A tyrosine on one of the target's strands lies at the heart of this site, offering an aromatic face to pack against and a hydroxyl to hydrogen-bond with. Around it are a histidine, leucines and arginines, with a helix to one side. The target is the bacterial UPF0235 protein ENW63_10890, or possibly one domain of it, and the binder is a nanobody. All structures and binding effects described here come from computation rather than measurement.

Target sequence: MDLKQLRRELAEKGHLYLRVKVTASSGRSEIVGNLADGTLKIRLRSAPERGRANAELCELMAEALGVSPKQVEILRGAHAPLKTVLVRS

Starting nanobody: QVQLQESGGGLVQAGGSLRLSCAASGSIFSDYIIGWYRQAPGKQRELVAAIIAEDGAFYANSVKGRFTISRDNAANTVYLQMNSLKPEDTAVYYCNVQSIFVTSNSNDYWGQGTQVTVSS

In silico complex, binder last:
Amino acid sequence: MDLKQLRRELAEKGHLYLRVKVTASSGRSEIVGNLADGTLKIRLRSAPERGRANAELCELMAEALGVSPKQVEILRGAHAPLKTVLVRS
Amino acid sequence: QVQLQESGGGLVQAGGSLRLSCAASGSIFSDYIIGWYRQAPGKQRELVAAIIAEDGAFYANSVKGRFTISRDNAANTVYLQMNSLKPEDTAVYYCNVQSIFVTSNSNDYWGQGTQVTVSS
Repeated sequence: MDLKQLRRELAEKGHLYLRVKVTASSGRSEIVGNLADGTLKIRLRSAPERGRANAELCELMAEALGVSPKQVEILRGAHAPLKTVLVRS
Repeated sequence: QVQLQESGGGLVQAGGSLRLSCAASGSIFSDYIIGWYRQAPGKQRELVAAIIAEDGAFYANSVKGRFTISRDNAANTVYLQMNSLKPEDTAVYYCNVQSIFVTSNSNDYWGQGTQVTVSS
């Protein structure tokens, strides 16, 4: 996975829509790779309940892409492992 | 290539309504995200509403319950119905179309914008 390319596109376009697939209640908080269609595979430590995994997802994506968590928003799939995320620069 | 043209903006008193249209020339596929963004003077452009595939819509908290996004695939047009308008809604409104996934070759299309001015 090429985070430098994603950061470049974010800077050029001002926003980035990403499809992510989350595995919650994992031992690590990390972007682990891509599916064949480019969907980001993500592991999170937090359990999915009470929005904890979603908050961790936004923090992880913000750190990876050089933005604040407020600039990351889950547009679809807040209660499902497959999500659409908006990142704004 | 997709070209987008917004229309329906104008001057309206607070509490009023406007309907924005975004007409597309070219093919817009079902896996594109179609959205309305707005930019007020001195502020960053923000997402207002988006159709995410055929089964969902997203709304910014500031417009929930007042704005409705809809799509007419036969007319290749997206609409933003804006009710109960407030002076804070004053901005240039832009239509945007983008593919949902980006690795390196995503398409990102913008209209030229339409001015909405809400007077108190």

Residues are numbered sequentially along each chain, not by an antibody scheme. The central tyrosine is target Y17, met by the nanobody's I33 in CDR1, Y37 in the framework and Q98 in CDR3. Binder L47, I52, D55 and F58 cover the region around target E73, L75, R76 and L86. Binder I100 rests on target R19 and T84, D108 on target K13, and W110 on target H15. Each mutant alters the nanobody and is compared with the template, the best design so far.

I52E, in CDR2, is predicted to boost binding greatly. The isoleucine lies against target L75 and R76, whereas the glutamate forms salt bridges with target R19 and R76 and a hydrogen bond with T84. A carboxylate probably suits this spot because it answers the positive charge of the arginines, which a hydrocarbon cannot do. CDR3 also gains contacts, with binder N96 and Q98 engaging target H15 and binder F101 reaching target L18. This mutant becomes the template.

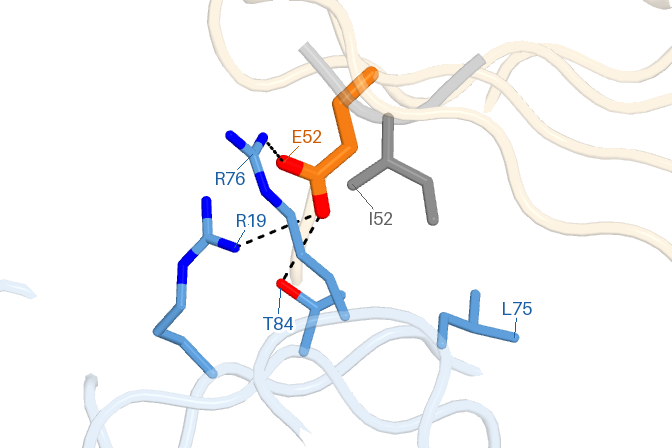
I52E with target R19, L75, R76 and T84; in the close-ups the old side chain is gray, the new one orange and the target's residues blue. Each close-up shows one of several predicted models, with close polar atoms joined by dashes; the discussion ignores those that don't recur across predictions.

F101T+D108E, both in CDR3, comes out behind in the prediction. Binder F101 packs against target L6, E9 and L18 while its backbone hydrogen-bonds to that of Y17. Threonine gives up all of this and only grazes target D37. E108 gains a salt bridge with target K13, but the pose shifts: binder F58 moves from target L75 to L86 and R88, and binder N96 and Q98 lose hydrogen bonds to target H15. Loosening CDR3 from the strand plausibly outweighs the new charge pair.

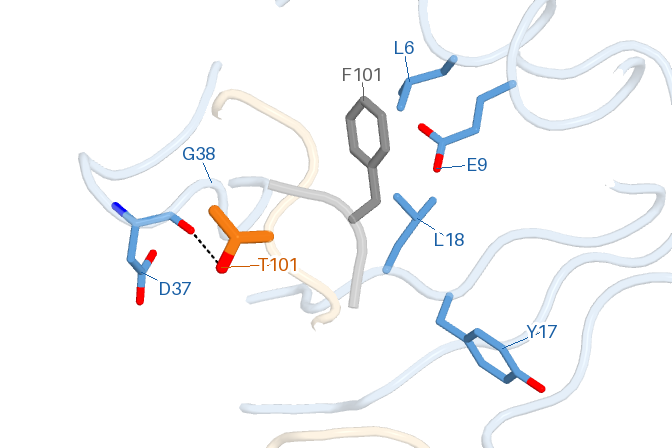
F101T with target L6, E9, Y17, L18, D37 and G38.

With Y32S+I33V+F58W, the design comes out ahead in the prediction. In CDR1, position 32 has no stable contact with the target as either residue, and V33 sits on target Y17 just as the isoleucine does. In CDR2, W58 keeps the phenylalanine's partners, target E73 and L75. The larger ring may cover them more fully, but the unchanged contacts cannot say which mutation helps. All three pass into the template.

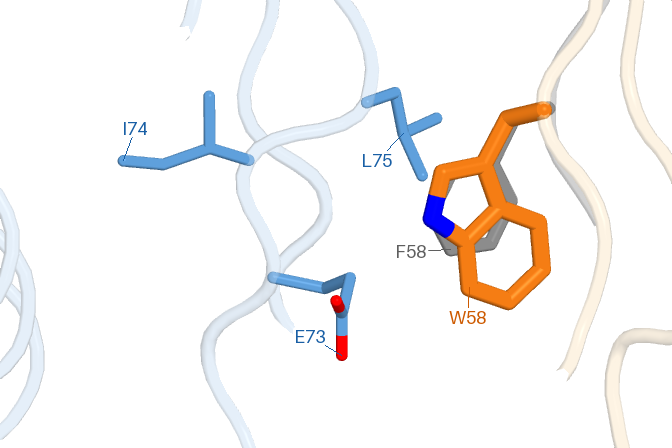
F58W with target E73, I74 and L75.

D55L+S104Q+D108Y is predicted to diminish binding. In CDR2, leucine replaces the salt bridge between binder D55 and target R76 with simple packing. In CDR3, Q104 loses the serine's faint contact with target Q5, while Y108 stays against target K13 and adds a hydrogen bond to its backbone. Binder Q98 also loses its bond to the backbone of target Y17. Removing an acid beside an arginine is a likely cost, though the other mutations may share the blame.

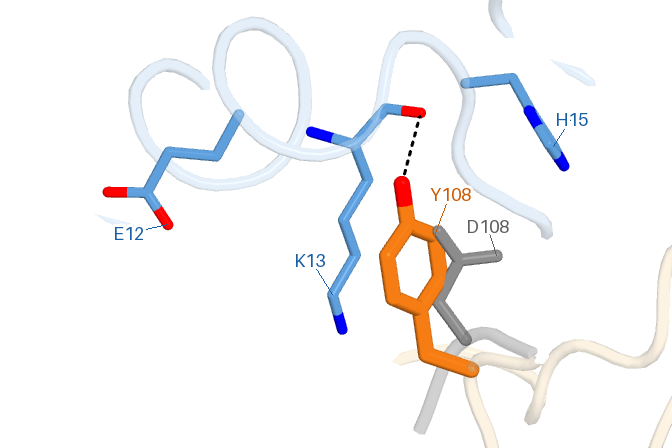
D108Y with target E12, K13 and H15.

The prediction puts D55W+N105F behind the template. Tryptophan forfeits the salt bridge with target R76 and finds no lasting contact in exchange. F105, in CDR3, merely brushes target E9 and K13, as the asparagine does. New packing by binder F101 on target L16 and binder S104 on target Q5 does not make up the difference. Together with the mutant containing D55L, this suggests that charge matters more than bulk at position 55, although neither tests it alone.

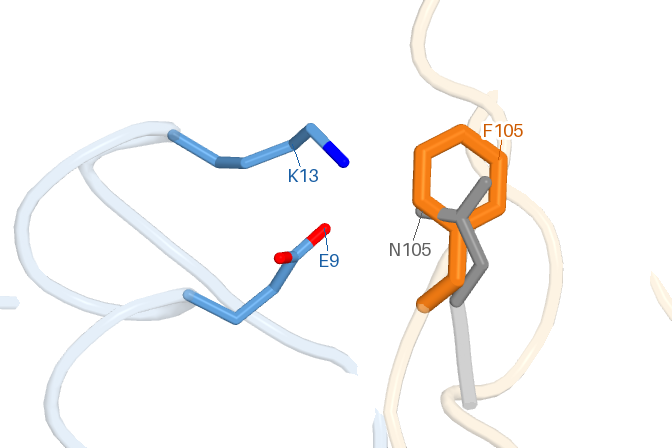
N105F with target E9 and K13.

I100L, a change of branching within CDR3, diminishes predicted binding. In the template, the isoleucine lies along target Y17, L18 and R19, while leucine retains only Y17. The two side chains have the same size and similar hydrophobicity, so shape is the likely cause. Isoleucine branches next to the backbone, which may help it lie close along the strand.

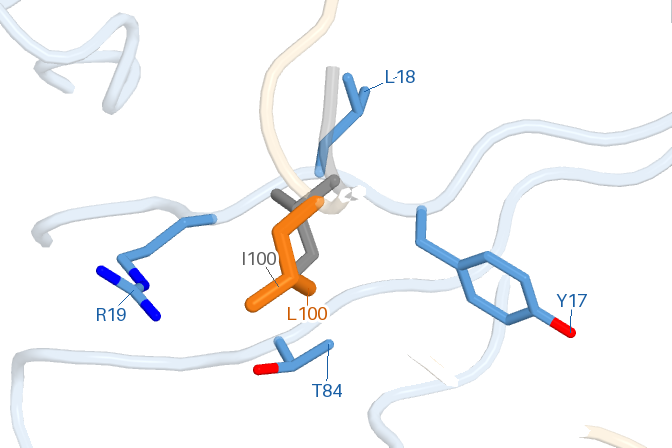
I100L with target Y17, L18, R19 and T84.

For S104I, the computed result is a loss of binding strength. The serine, in CDR3, scarcely meets target Q5, and the isoleucine has no consistent partner at all. So small a change in contacts does not explain the outcome. An exposed hydrophobic group or an altered loop conformation could be responsible.

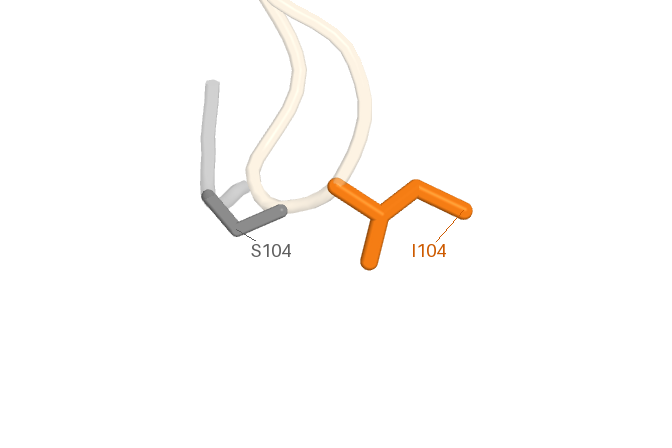
S104I, with the old binder laid onto the new pose and no target residue close enough to be drawn.

I100W+D108Y comes out far behind in the prediction. The complex cannot be modelled with confidence, so there are no reliable new contacts to set against those of binder I100 with target Y17, L18 and R19, or of binder D108 with target K13. Since Y108 is accommodated in the earlier triple mutant, suspicion falls on the tryptophan, which may be too large for the isoleucine's place.

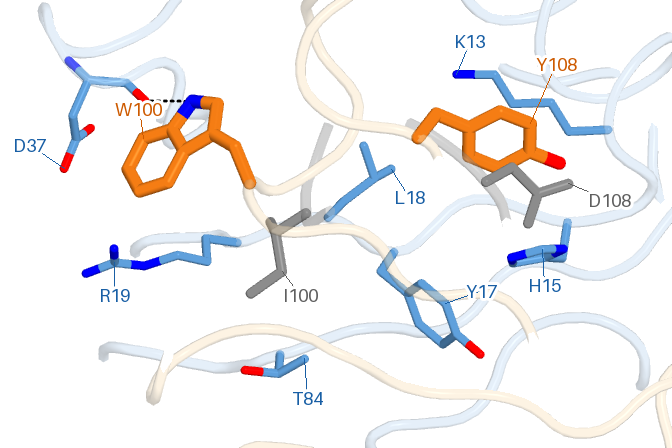
I100W+D108Y with target K13, H15, Y17, L18, R19, D37 and T84.

I100Y+D108E is predicted to diminish binding sharply. Y100 keeps target Y17 and R19 but trades L18 for T84, and E108 rests on target K13 without a salt bridge. Notably, binder E52 loses its salt bridge with target R19. The ring now touches both R19 and T84, which are the glutamate's partners, so it may be intruding on that polar network. The share due to D108E is unknown.

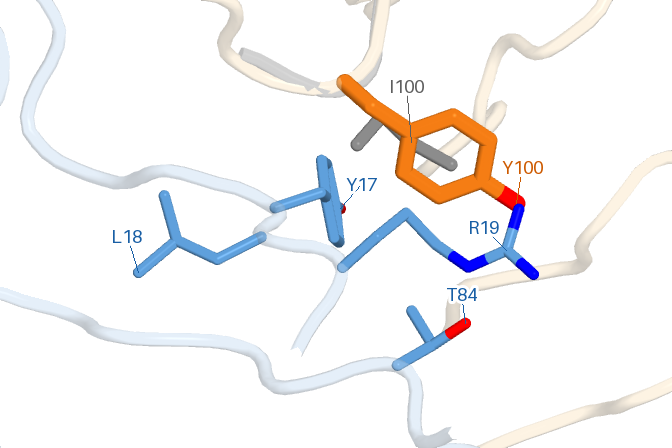
I100Y with target Y17, L18, R19 and T84.

A50L+T103V leaves the design far behind in the prediction, and the nanobody has no dependable placement on the target. In the template, A50 of CDR2 lightly touches target L75, and T103 of CDR3 makes a backbone hydrogen bond with target Q5. Leucine might crowd the space beside L75, or the loss of the threonine hydroxyl might unsettle the loop. This mutant cannot distinguish the two.

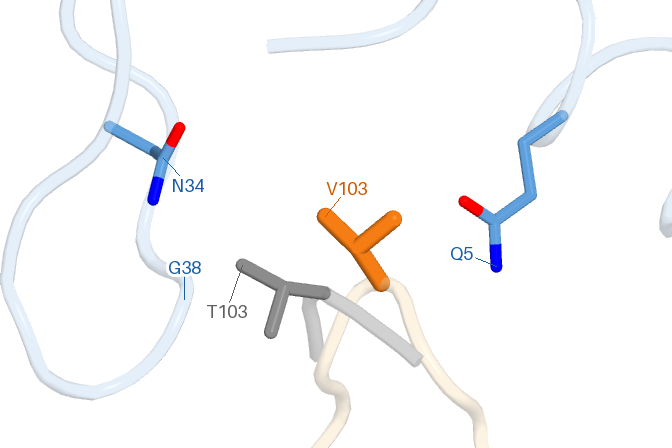
T103V with target Q5, N34 and G38.

F101D+D108N is expected to diminish binding. N108 preserves the contact with target K13, but D101 loses both the packing on target L6, E9 and L18 and the backbone bond with Y17. It is left skimming target D37 and G38, where its negative charge may be unwelcome beside another aspartate. As in the mutant containing F101T, a poorer prediction accompanies the loss of backbone pairing.

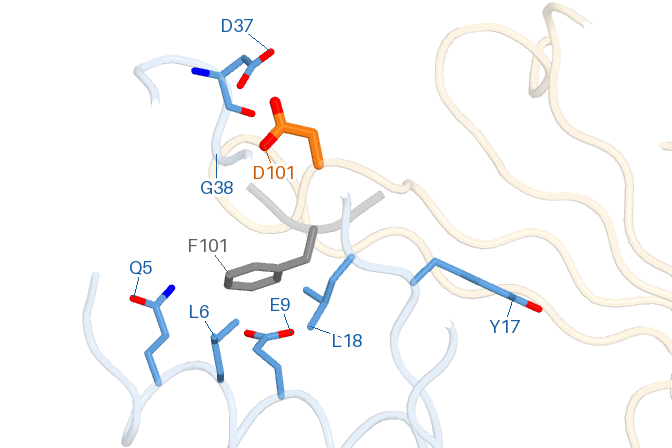
F101D with target Q5, L6, E9, Y17, L18, D37 and G38.

E52K reverses a charge in CDR2 and comes out far behind in the prediction. The glutamate's salt bridges with target R19 and R76 and its hydrogen bond with T84 give way to a complex too uncertain to interpret. Repulsion between the lysine and the arginines is the natural inference. At this position the predictions rank an acid above a hydrophobic residue, and a base far below the acid.

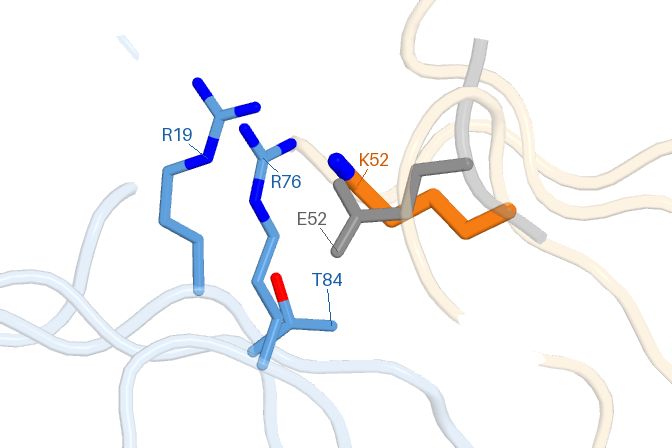
E52K with target R19, R76 and T84.

Shortening a CDR3 side chain with I100V is predicted to diminish binding. Valine touches the same target residues, Y17, L18 and R19, so the partners alone do not account for it. It keeps isoleucine's branching but has one carbon fewer, and may fill the space less completely. Taken with I100L, this points to a need for both the right shape and the right length.

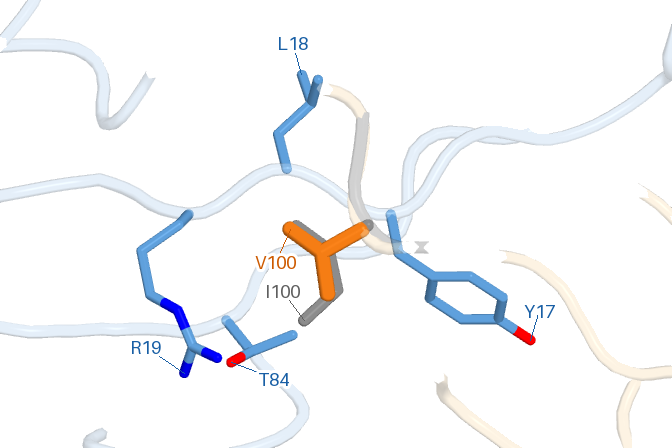
I100V with target Y17, L18, R19 and T84.

V33T+N105F+D108Y diminishes predicted binding severely and yields no trustworthy model of the complex. In the template, V33 sits on target Y17, N105 grazes target E9 and K13, and D108 lies against K13. F105 and Y108 each appear in other mutants that still find a pose, which hints that a hydroxyl at position 33 is a poor partner for the tyrosine ring. Both of those mutants also trail the template, however, so the costs may simply accumulate.

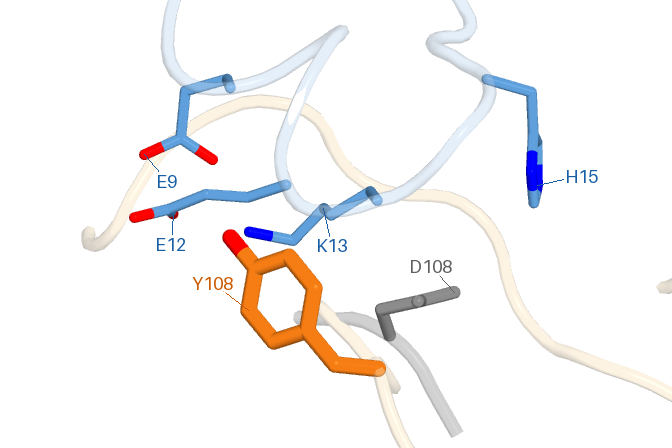
D108Y with target E9, E12, K13 and H15, the mutant laid onto the earlier design's pose.

F101N+N107Y, both in CDR3, is predicted to boost binding. N101 keeps the backbone pairing with target Y17, hydrogen-bonds to T39 and to the backbones of R19 and D37, and packs on G38. Meanwhile binder V102 settles against target Q5, L6 and E9, taking over part of the surface the phenylalanine leaves. Position 107 makes no regular contact before or after. A neutral amide can both donate and accept hydrogen bonds, with a geometry unlike threonine's and without aspartate's charge, which may explain its fit here. An indirect contribution from Y107 remains possible, and both mutations enter the template.

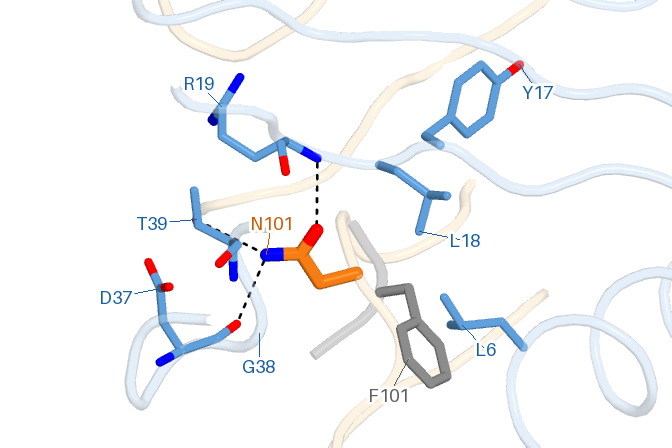
F101N with target L6, Y17, L18, R19, D37, G38 and T39.

E54V+Q98G comes out about level in the prediction. In CDR3, glycine gives up the glutamine's hydrogen bonds with target H15 and the backbone of Y17, keeping only a light touch on Y17. Neighbors rearrange: binder N96 switches its hydrogen bond from target H15 to Y17, binder D108 picks up H15, and binder V102 leaves target L16. In CDR2, V54 packs on target R76, which the glutamate hardly reaches. These gains and losses may cancel, and the template stays as it is.

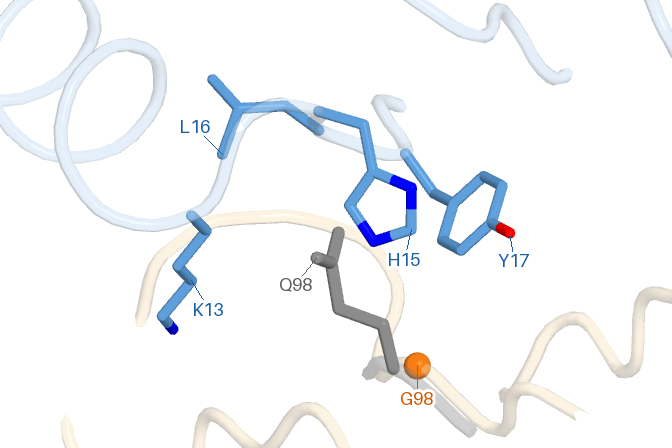
Q98G with target K13, H15, L16 and Y17.

The best design overall carries Y32S+I33V+I52E+F58W+F101N+N107Y. It comes out far ahead of the starting nanobody in the prediction, and its interface is modelled with confidence.

Final nanobody: QVQLQESGGGLVQAGGSLRLSCAASGSIFSDSVIGWYRQAPGKQRELVAAIEAEDGAWYANSVKGRFTISRDNAANTVYLQMNSLKPEDTAVYYCNVQSINVTSNSYDYWGQGTQVTVSS

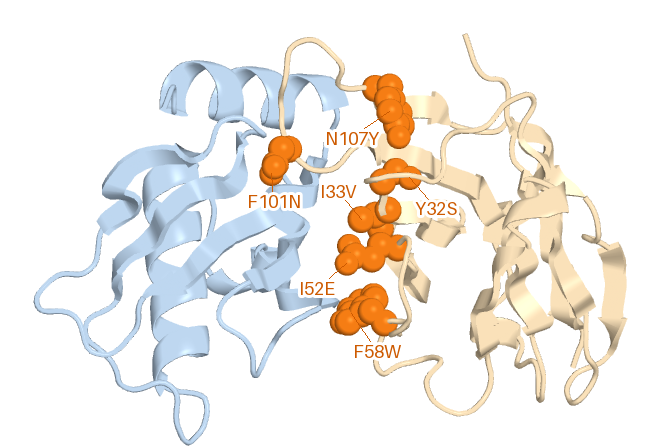
The whole final complex, with the target pale blue, the binder pale orange and the side chains that differ from the start as orange spheres.

The predictions favor a binder that meets the target's arginines with negative charge and holds CDR3 closely along the Y17 strand. The clearest preferences are for glutamate at binder position 52, facing target R19, R76 and T84, and for isoleucine at 100, lying along target Y17 to R19. Evidence from combined mutations also supports aspartate at 55 beside target R76, a small hydrophobic residue at 33 on target Y17, and an aromatic ring at 58 over target E73 and L75. At 101, the favored design uses asparagine to bond with the target's D37 to T39 segment while preserving backbone pairing with Y17, and V102 covers the helix. Binder Y37, N96, Q98 and W110 surround target H15, and binder L47 covers target L75 and L86.

The predictions argue against a positive charge at binder position 52, against shrinking, rebranching or enlarging I100, and against substitutions at 101 that break the backbone pairing. Isoleucine at 104 is also disfavored, and no mutant that adds a large hydrophobic side chain at 50, 55, 105 or 108 improves predicted binding.